Tuning a minibinder against Rof

The surface this 74-residue minibinder covers is made mostly of beta strands, with a few adjoining loops, on the transcriptional antiterminator Rof from Pseudomonadota. All structures and binding outcomes here are computed, not measured.

Target: MTIPPYTPIPCALYDRFEAAATLKQRLKLGLIQDDGQEVAIRGLPLQFNTQNGVEFGLFEDEHHLRHWIRLDRVKLLD

Starting binder: SNLPLPPFRTALEGFFIVHKNMPQEEQREQLERILEHYVEQGQVSAEDARAILDALARGGIEAARREAERILAQ

Predicted complex (target, then binder):
Amino acid sequence: MTIPPYTPIPCALYDRFEAAATLKQRLKLGLIQDDGQEVAIRGLPLQFNTQNGVEFGLFEDEHHLRHWIRLDRVKLLD
Amino acid sequence: SNLPLPPFRTALEGFFIVHKNMPQEEQREQLERILEHYVEQGQVSAEDARAILDALARGGIEAARREAERILAQ
Repeated sequence: MTIPPYTPIPCALYDRFEAAATLKQRLKLGLIQDDGQEVAIRGLPLQFNTQNGVEFGLFEDEHHLRHWIRLDRVKLLD
Repeated sequence: SNLPLPPFRTALEGFFIVHKNMPQEEQREQLERILEHYVEQGQVSAEDARAILDALARGGIEAARREAERILAQ
């Protein structure tokens, strides 16, 4: 199965992630899968990294495990 | 007491892209942490997790990525 090319997210959404990282605010996030399904988690944004034009956020889940996730695959649900 | 985790595929995809060029010791440490949690949560078998780590040891990050893709395709 092919993963779509990266689509930059709106600046407003990126700013929401950065603000949450600064404020240490856990967010309810929808993680979009290859088949279009959405999986809800609660995650704390910690850091951001861009590789070859793909923006990643480092999110800490409620088990304190950290995951790098493509930001174009993350929806803000709350 | 078990809280939701990101899907196993999501965790592996981010790991393999971001850690691609890190020292192999760091790659192994981070991959072990991910796999341990997903085994504890029942989302991957201990056998499959070991297969991914064995691939890393034998053939580096690219071999581990291929093994993970094989497991995810099941």

The binder meets Rof with its N-terminal loop and first two helices. Each candidate is built on and compared with the reference, meaning the best design so far. Swaps are always in the binder.

The first candidate is P6N+R9Y+V18F. Loop residue Pro6 rests against Rof's Leu31, Ile41, Asp61 and His67, while in helix 1 Arg9 grazes Rof's Asp34 and Val18 meets its Phe56 and Trp68. Predicted affinity decreases sharply, and no reliable complex emerges. A polar residue on a greasy patch or an oversized ring could be responsible, but the swaps cannot be separated.

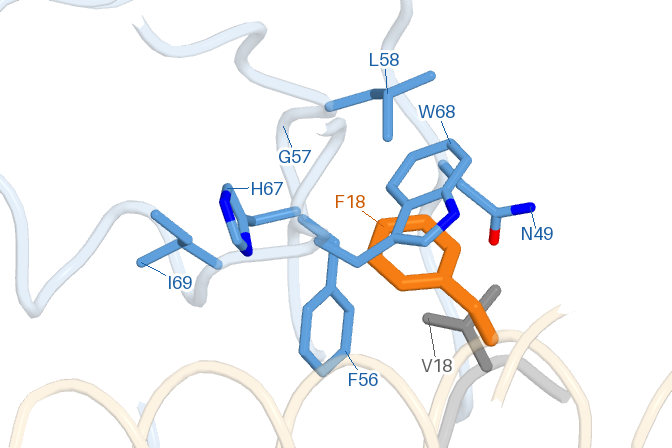
V18F overlaid on the earlier pose near Rof's Phe56 and Trp68, with the old side chain gray, the new one orange and target residues blue. These views use one predicted model apiece and draw its polar contacts as dashes; the description keeps to bonds found in a majority of the models.

P7M changes the neighboring loop proline, which lies against Rof's Gln33 and Val39. It scores far below the reference, with no trustworthy placement. Methionine is also hydrophobic, so proline's compact shape or its restraint on the backbone probably matters.

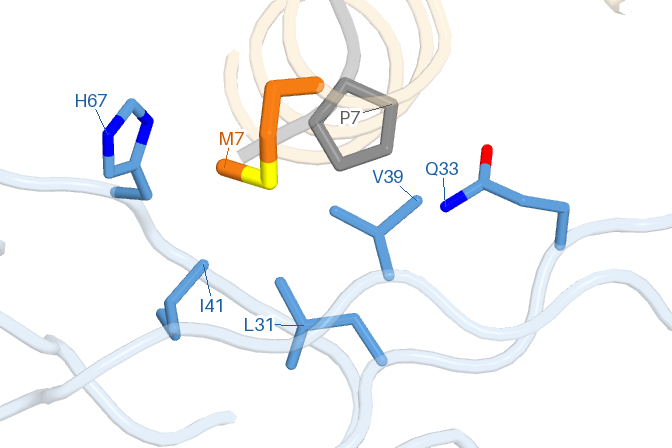
P7M beside Rof's Gln33 and Val39.

H19N replaces a helix 1 histidine that only brushes Rof's Trp68. This candidate ranks better and becomes the reference. Asn19 brushes the same ring, and the binder's Leu3 loses its side-chain contact with Rof's His63, so the contacts don't explain the gain.

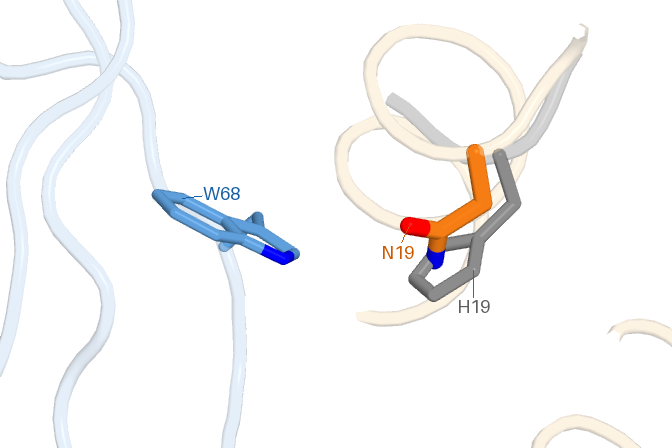
H19N near Rof's Trp68.

F15S puts serine in place of a helix 1 phenylalanine that has no persistent contact with Rof. The swap is expected to reduce affinity greatly, and the binding mode becomes uncertain. An indirect effect on the binder's own packing is possible.

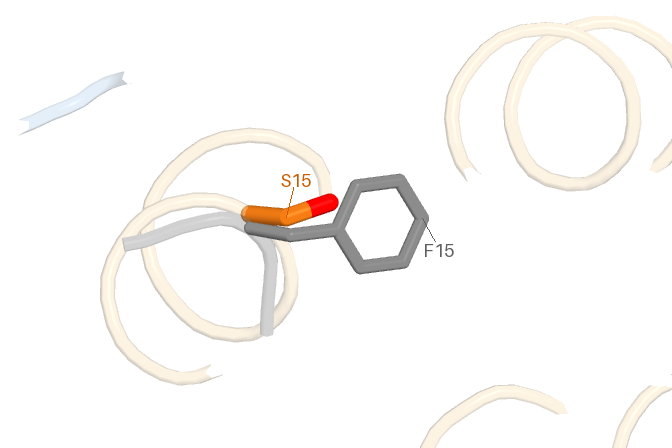
F15S, with no target residue close enough to draw.

With P6R, the proline resting on Rof's Leu31, Ile41 and His67 becomes arginine. The result ranks far worse and yields no dependable pose. A long, charged side chain likely suits this largely hydrophobic patch poorly.

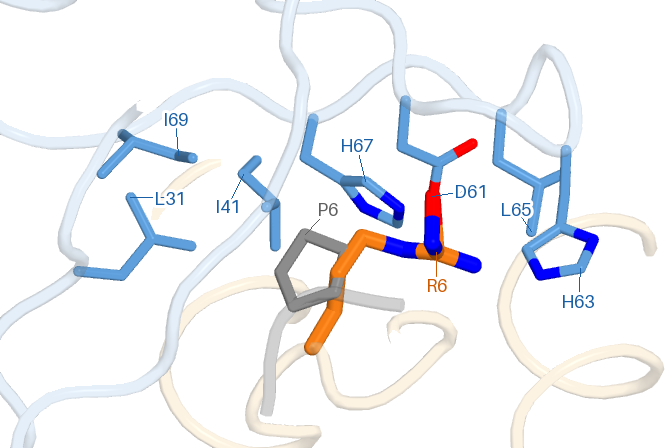
P6R among Rof's Leu31, Ile41, Asp61 and His67.

E36R reverses a charge on helix 2, where Glu36 makes no regular contact with the target. Predicted affinity is essentially unchanged, and the reference stays. Arg36 doesn't engage Rof either, which presumably explains the tolerance.

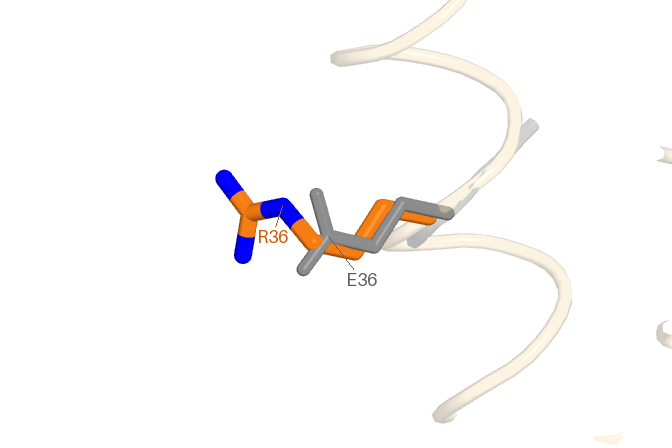
E36R, with no Rof residue in drawing range.

E13K reverses a charge on helix 1. Glu13 touches Rof's Met1 in the reference, and in the starting design it sat near Rof's similarly charged Asp34. The candidate scores below the reference, even though Lys13 forms a salt bridge with Asp34. Glutamate apparently offers something here that the new pair doesn't replace.

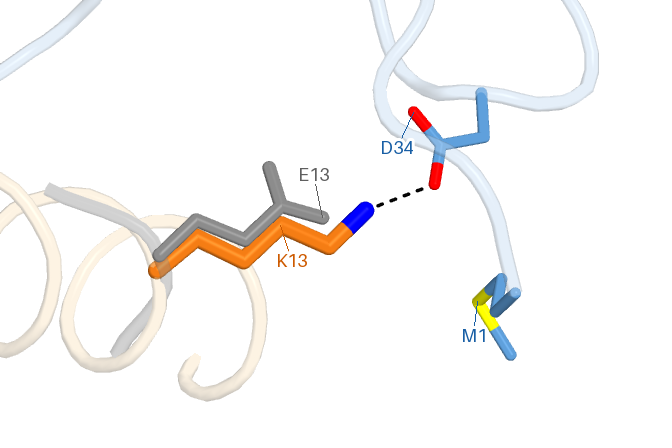
E13K with Rof's Met1 and Asp34.

Next comes L3Y+P6I+G14F. Loop residue Leu3 leans on Rof's Arg42, Pro6 occupies its usual patch, and Gly14 in helix 1 skims Rof's Phe56 and Trp68. The combination ranks level with the reference and is not kept. The binder shifts: Tyr3 hydrogen-bonds to Rof's Lys28 and lies along its Ala40, Ile41 and Arg42, Ile6 keeps the proline's partners, and Phe14 reaches Rof's Leu31 and Ile69. Other contacts appear too, but the binder's Pro7, Thr10 and Ile17 lose touch with Rof's Gln33, Ile69 and Gln51, respectively. Gains and losses may simply cancel.

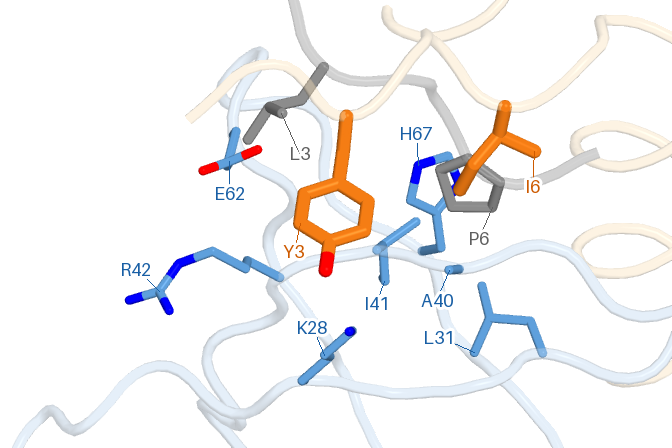
L3Y and P6I near Rof's Lys28, Leu31, Ile41, Arg42 and His67.

L3M+P7Q+L12N alters Leu3 beside Rof's Arg42, Pro7 on Rof's Gln33 and Val39, and Leu12, a helix 1 residue just within reach of Rof's Met1. Predicted affinity decreases steeply, leaving no credible pose. Losing Pro7 is a plausible cause given P7M, though the other swaps may contribute.

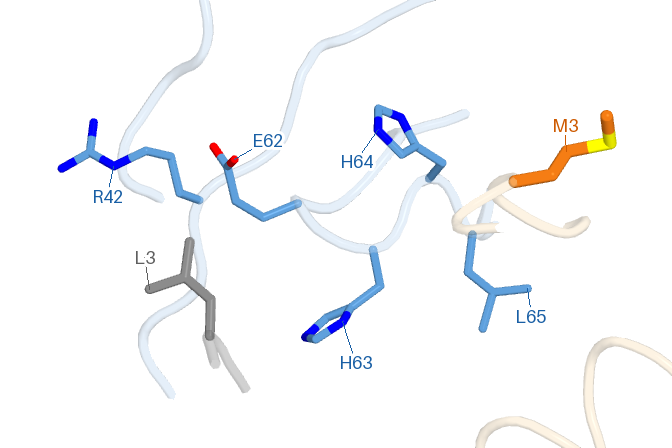
L3M overlaid on the earlier pose near Rof's Arg42, Glu62 and His63.

In F15S+H37V+R66E, only His37 of helix 2 starts with a stable target contact, against Rof's Leu65. The binder's Phe15 and its Arg66, in helix 4, have none. The candidate scores above the reference, and all three swaps carry forward. Val37 touches Rof's His63 as well as Leu65, Ser15 grazes Rof's Trp68, and Glu66 stays off the interface. The binder's Tyr38 loses Rof's His67, and its Glu69 loses a hydrogen bond to Rof's Met1 backbone. Valine against leucine is a sensible hydrophobic match, but no swap can be credited individually. F15S fared badly alone, so its effect seems to depend on the accompanying changes.

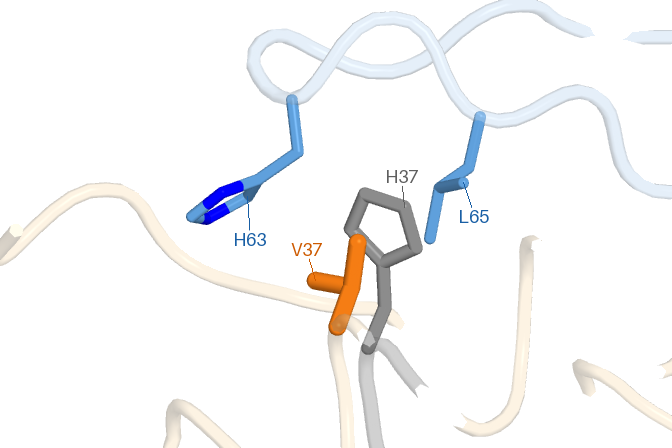
H37V beside Rof's His63 and Leu65.

V37A trims the valine that now meets Rof's His63 and Leu65. This is expected to reduce affinity substantially. Ala37 retains only Leu65, the binder's Tyr38 comes off that leucine, and its Pro6 loses Rof's Ile41 and Asp61. Position 37 probably needs more bulk than a methyl group to keep the surrounding interface seated.

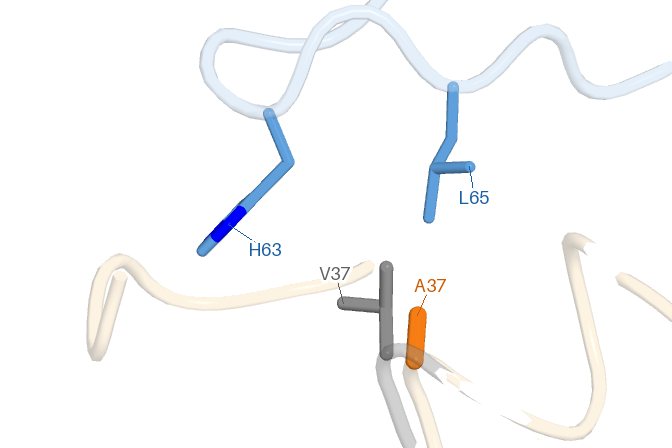
V37A with Rof's His63 and Leu65.

Y38K replaces the next residue of helix 2, a tyrosine lying against Rof's Leu65. It ranks much worse, and the model cannot place it with confidence. A flexible, charged lysine is likely a poor substitute for an aromatic face against leucine.

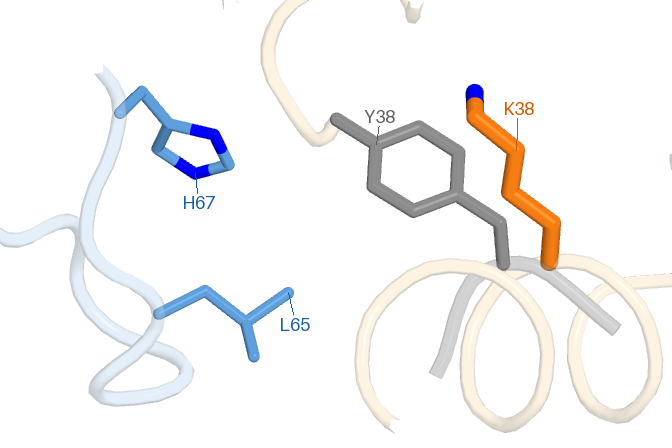
Y38K overlaid on the earlier pose near Rof's Leu65 and His67.

L12I exchanges leucine for its isomer at a helix 1 position that now has no consistent target contact. Predicted affinity increases, making this the reference. Ile12 doesn't engage Rof itself, but the binder's Ala11 gains a backbone hydrogen bond to Rof's His67 and its Ile34 settles against that histidine, while Leu3 gives up a backbone hydrogen bond to Rof's His63. A small repacking within the binder may improve the fit.

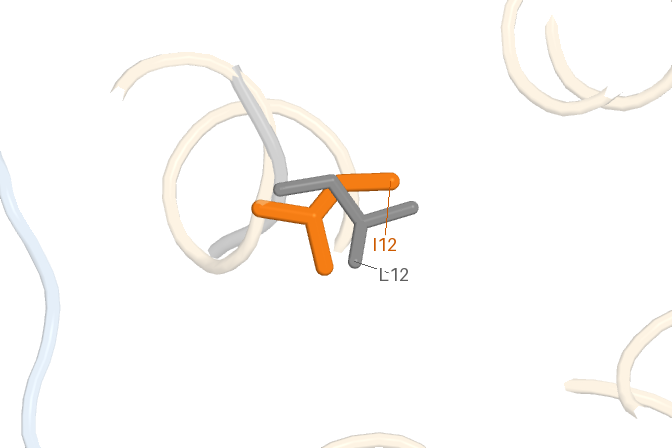
L12I, with no target residue near enough to show.

E13V replaces Glu13, which in this reference forms a salt bridge with Rof's Arg73. The candidate falls far below the reference in score and has no convincing pose. Neither valine nor the earlier lysine can pair with arginine, so both results fit a preference for negative charge, although that bridge was not seen in the reference used for E13K.

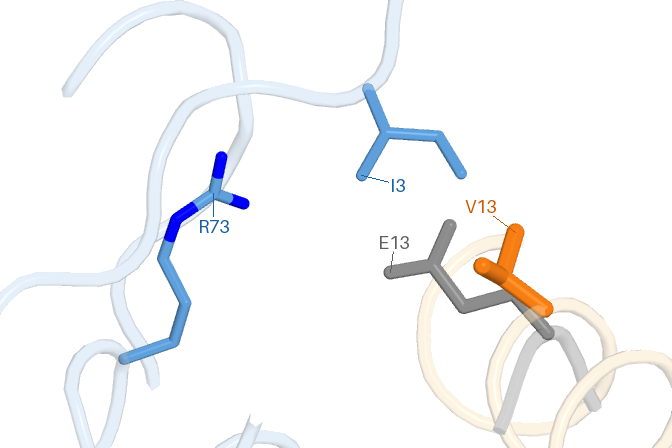
E13V near Rof's Ile3 and Arg73.

N2M changes an asparagine near the binder's N-terminus that has no lasting contact with Rof. The ranking hardly moves, and the swap is dropped. Met2 does touch Rof's Glu62, but a contact from a presumably mobile chain end seems to add little.

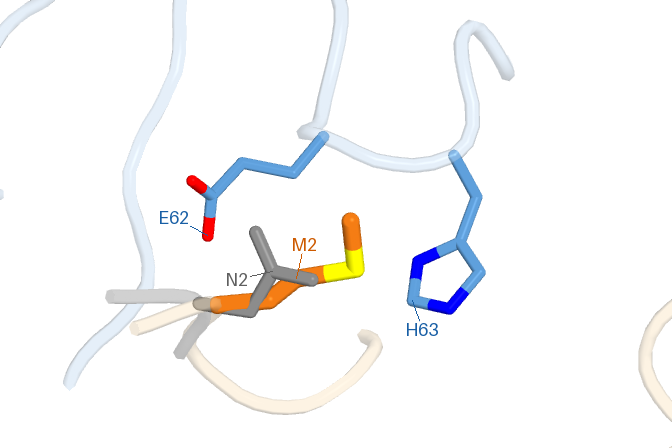
N2M beside Rof's Glu62 and His63.

L3I+I17S+Y38D changes Leu3 at Rof's Arg42, helix 1 residue Ile17 at Rof's Gln51 and Phe56, and Tyr38 at Rof's Leu65. It ranks far worse, without a reliable bound arrangement. Making two hydrophobic contact residues small and polar is a likely cause, consistent with Y38K, but the blame cannot be apportioned.

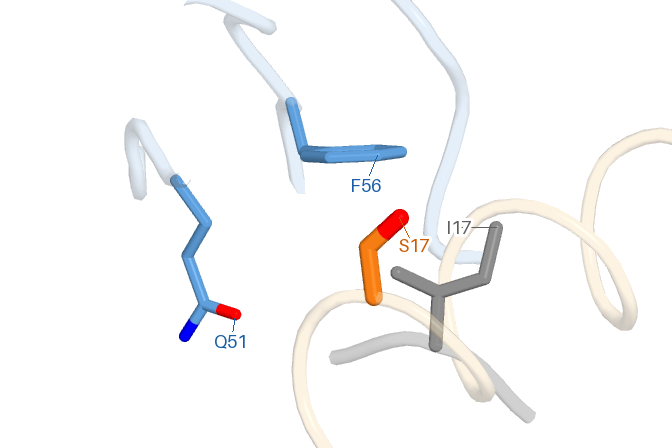
I17S beside Rof's Gln51 and Phe56.

The best design overall is the L12I candidate, carrying L12I+F15S+H19N+H37V+R66E relative to the start. It ranks far better than the starting binder, and its interface is predicted with confidence.

Final binder: SNLPLPPFRTAIEGSFIVNKNMPQEEQREQLERILEVYVEQGQVSAEDARAILDALARGGIEAAREEAERILAQ

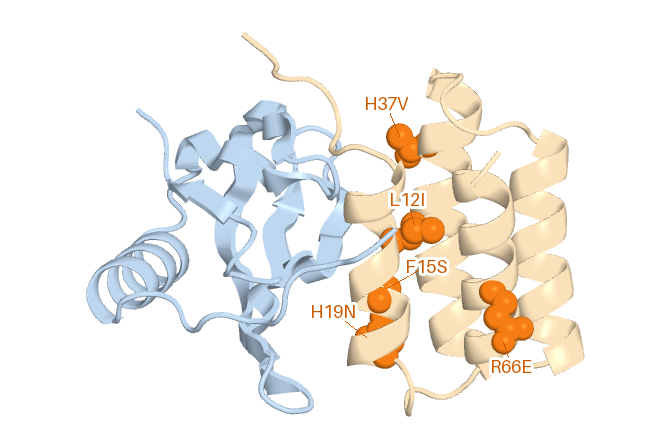
The whole final complex, with Rof pale blue, the binder pale orange and side chains that differ from the start as orange spheres.

For this target, the predictions favor compact nonpolar residues in the binder's loop: Pro6 on Rof's Leu31, Ile41, Asp61 and His67, and Pro7 on its Gln33 and Val39. Isoleucine at position 6 is tolerated in one combination. On helix 1, the modelled interface has Ile17 and Val18 covering Rof's Phe56, with Val18 also reaching Trp68. On helix 2, the predictions favor valine over alanine at 37 and an aromatic residue at 38, both against Rof's Leu65, while the binder's Ile34 meets Rof's His67.

Among polar contacts, the best supported is the binder's Glu13, paired with Rof's Arg73. The final model also links the binder's Arg9 to Rof's Asp34, Thr10 to Gln33 and the Ala11 backbone to His67, though none of these is tested alone.

The predictions argue against replacing Pro7, placing charged residues at 6 or 38, shrinking 37 to alanine, or removing the acid at 13. They also caution against judging by contacts alone, since a new salt bridge can accompany a worse rank, and a residue off the interface, like Ile12, can improve predicted binding.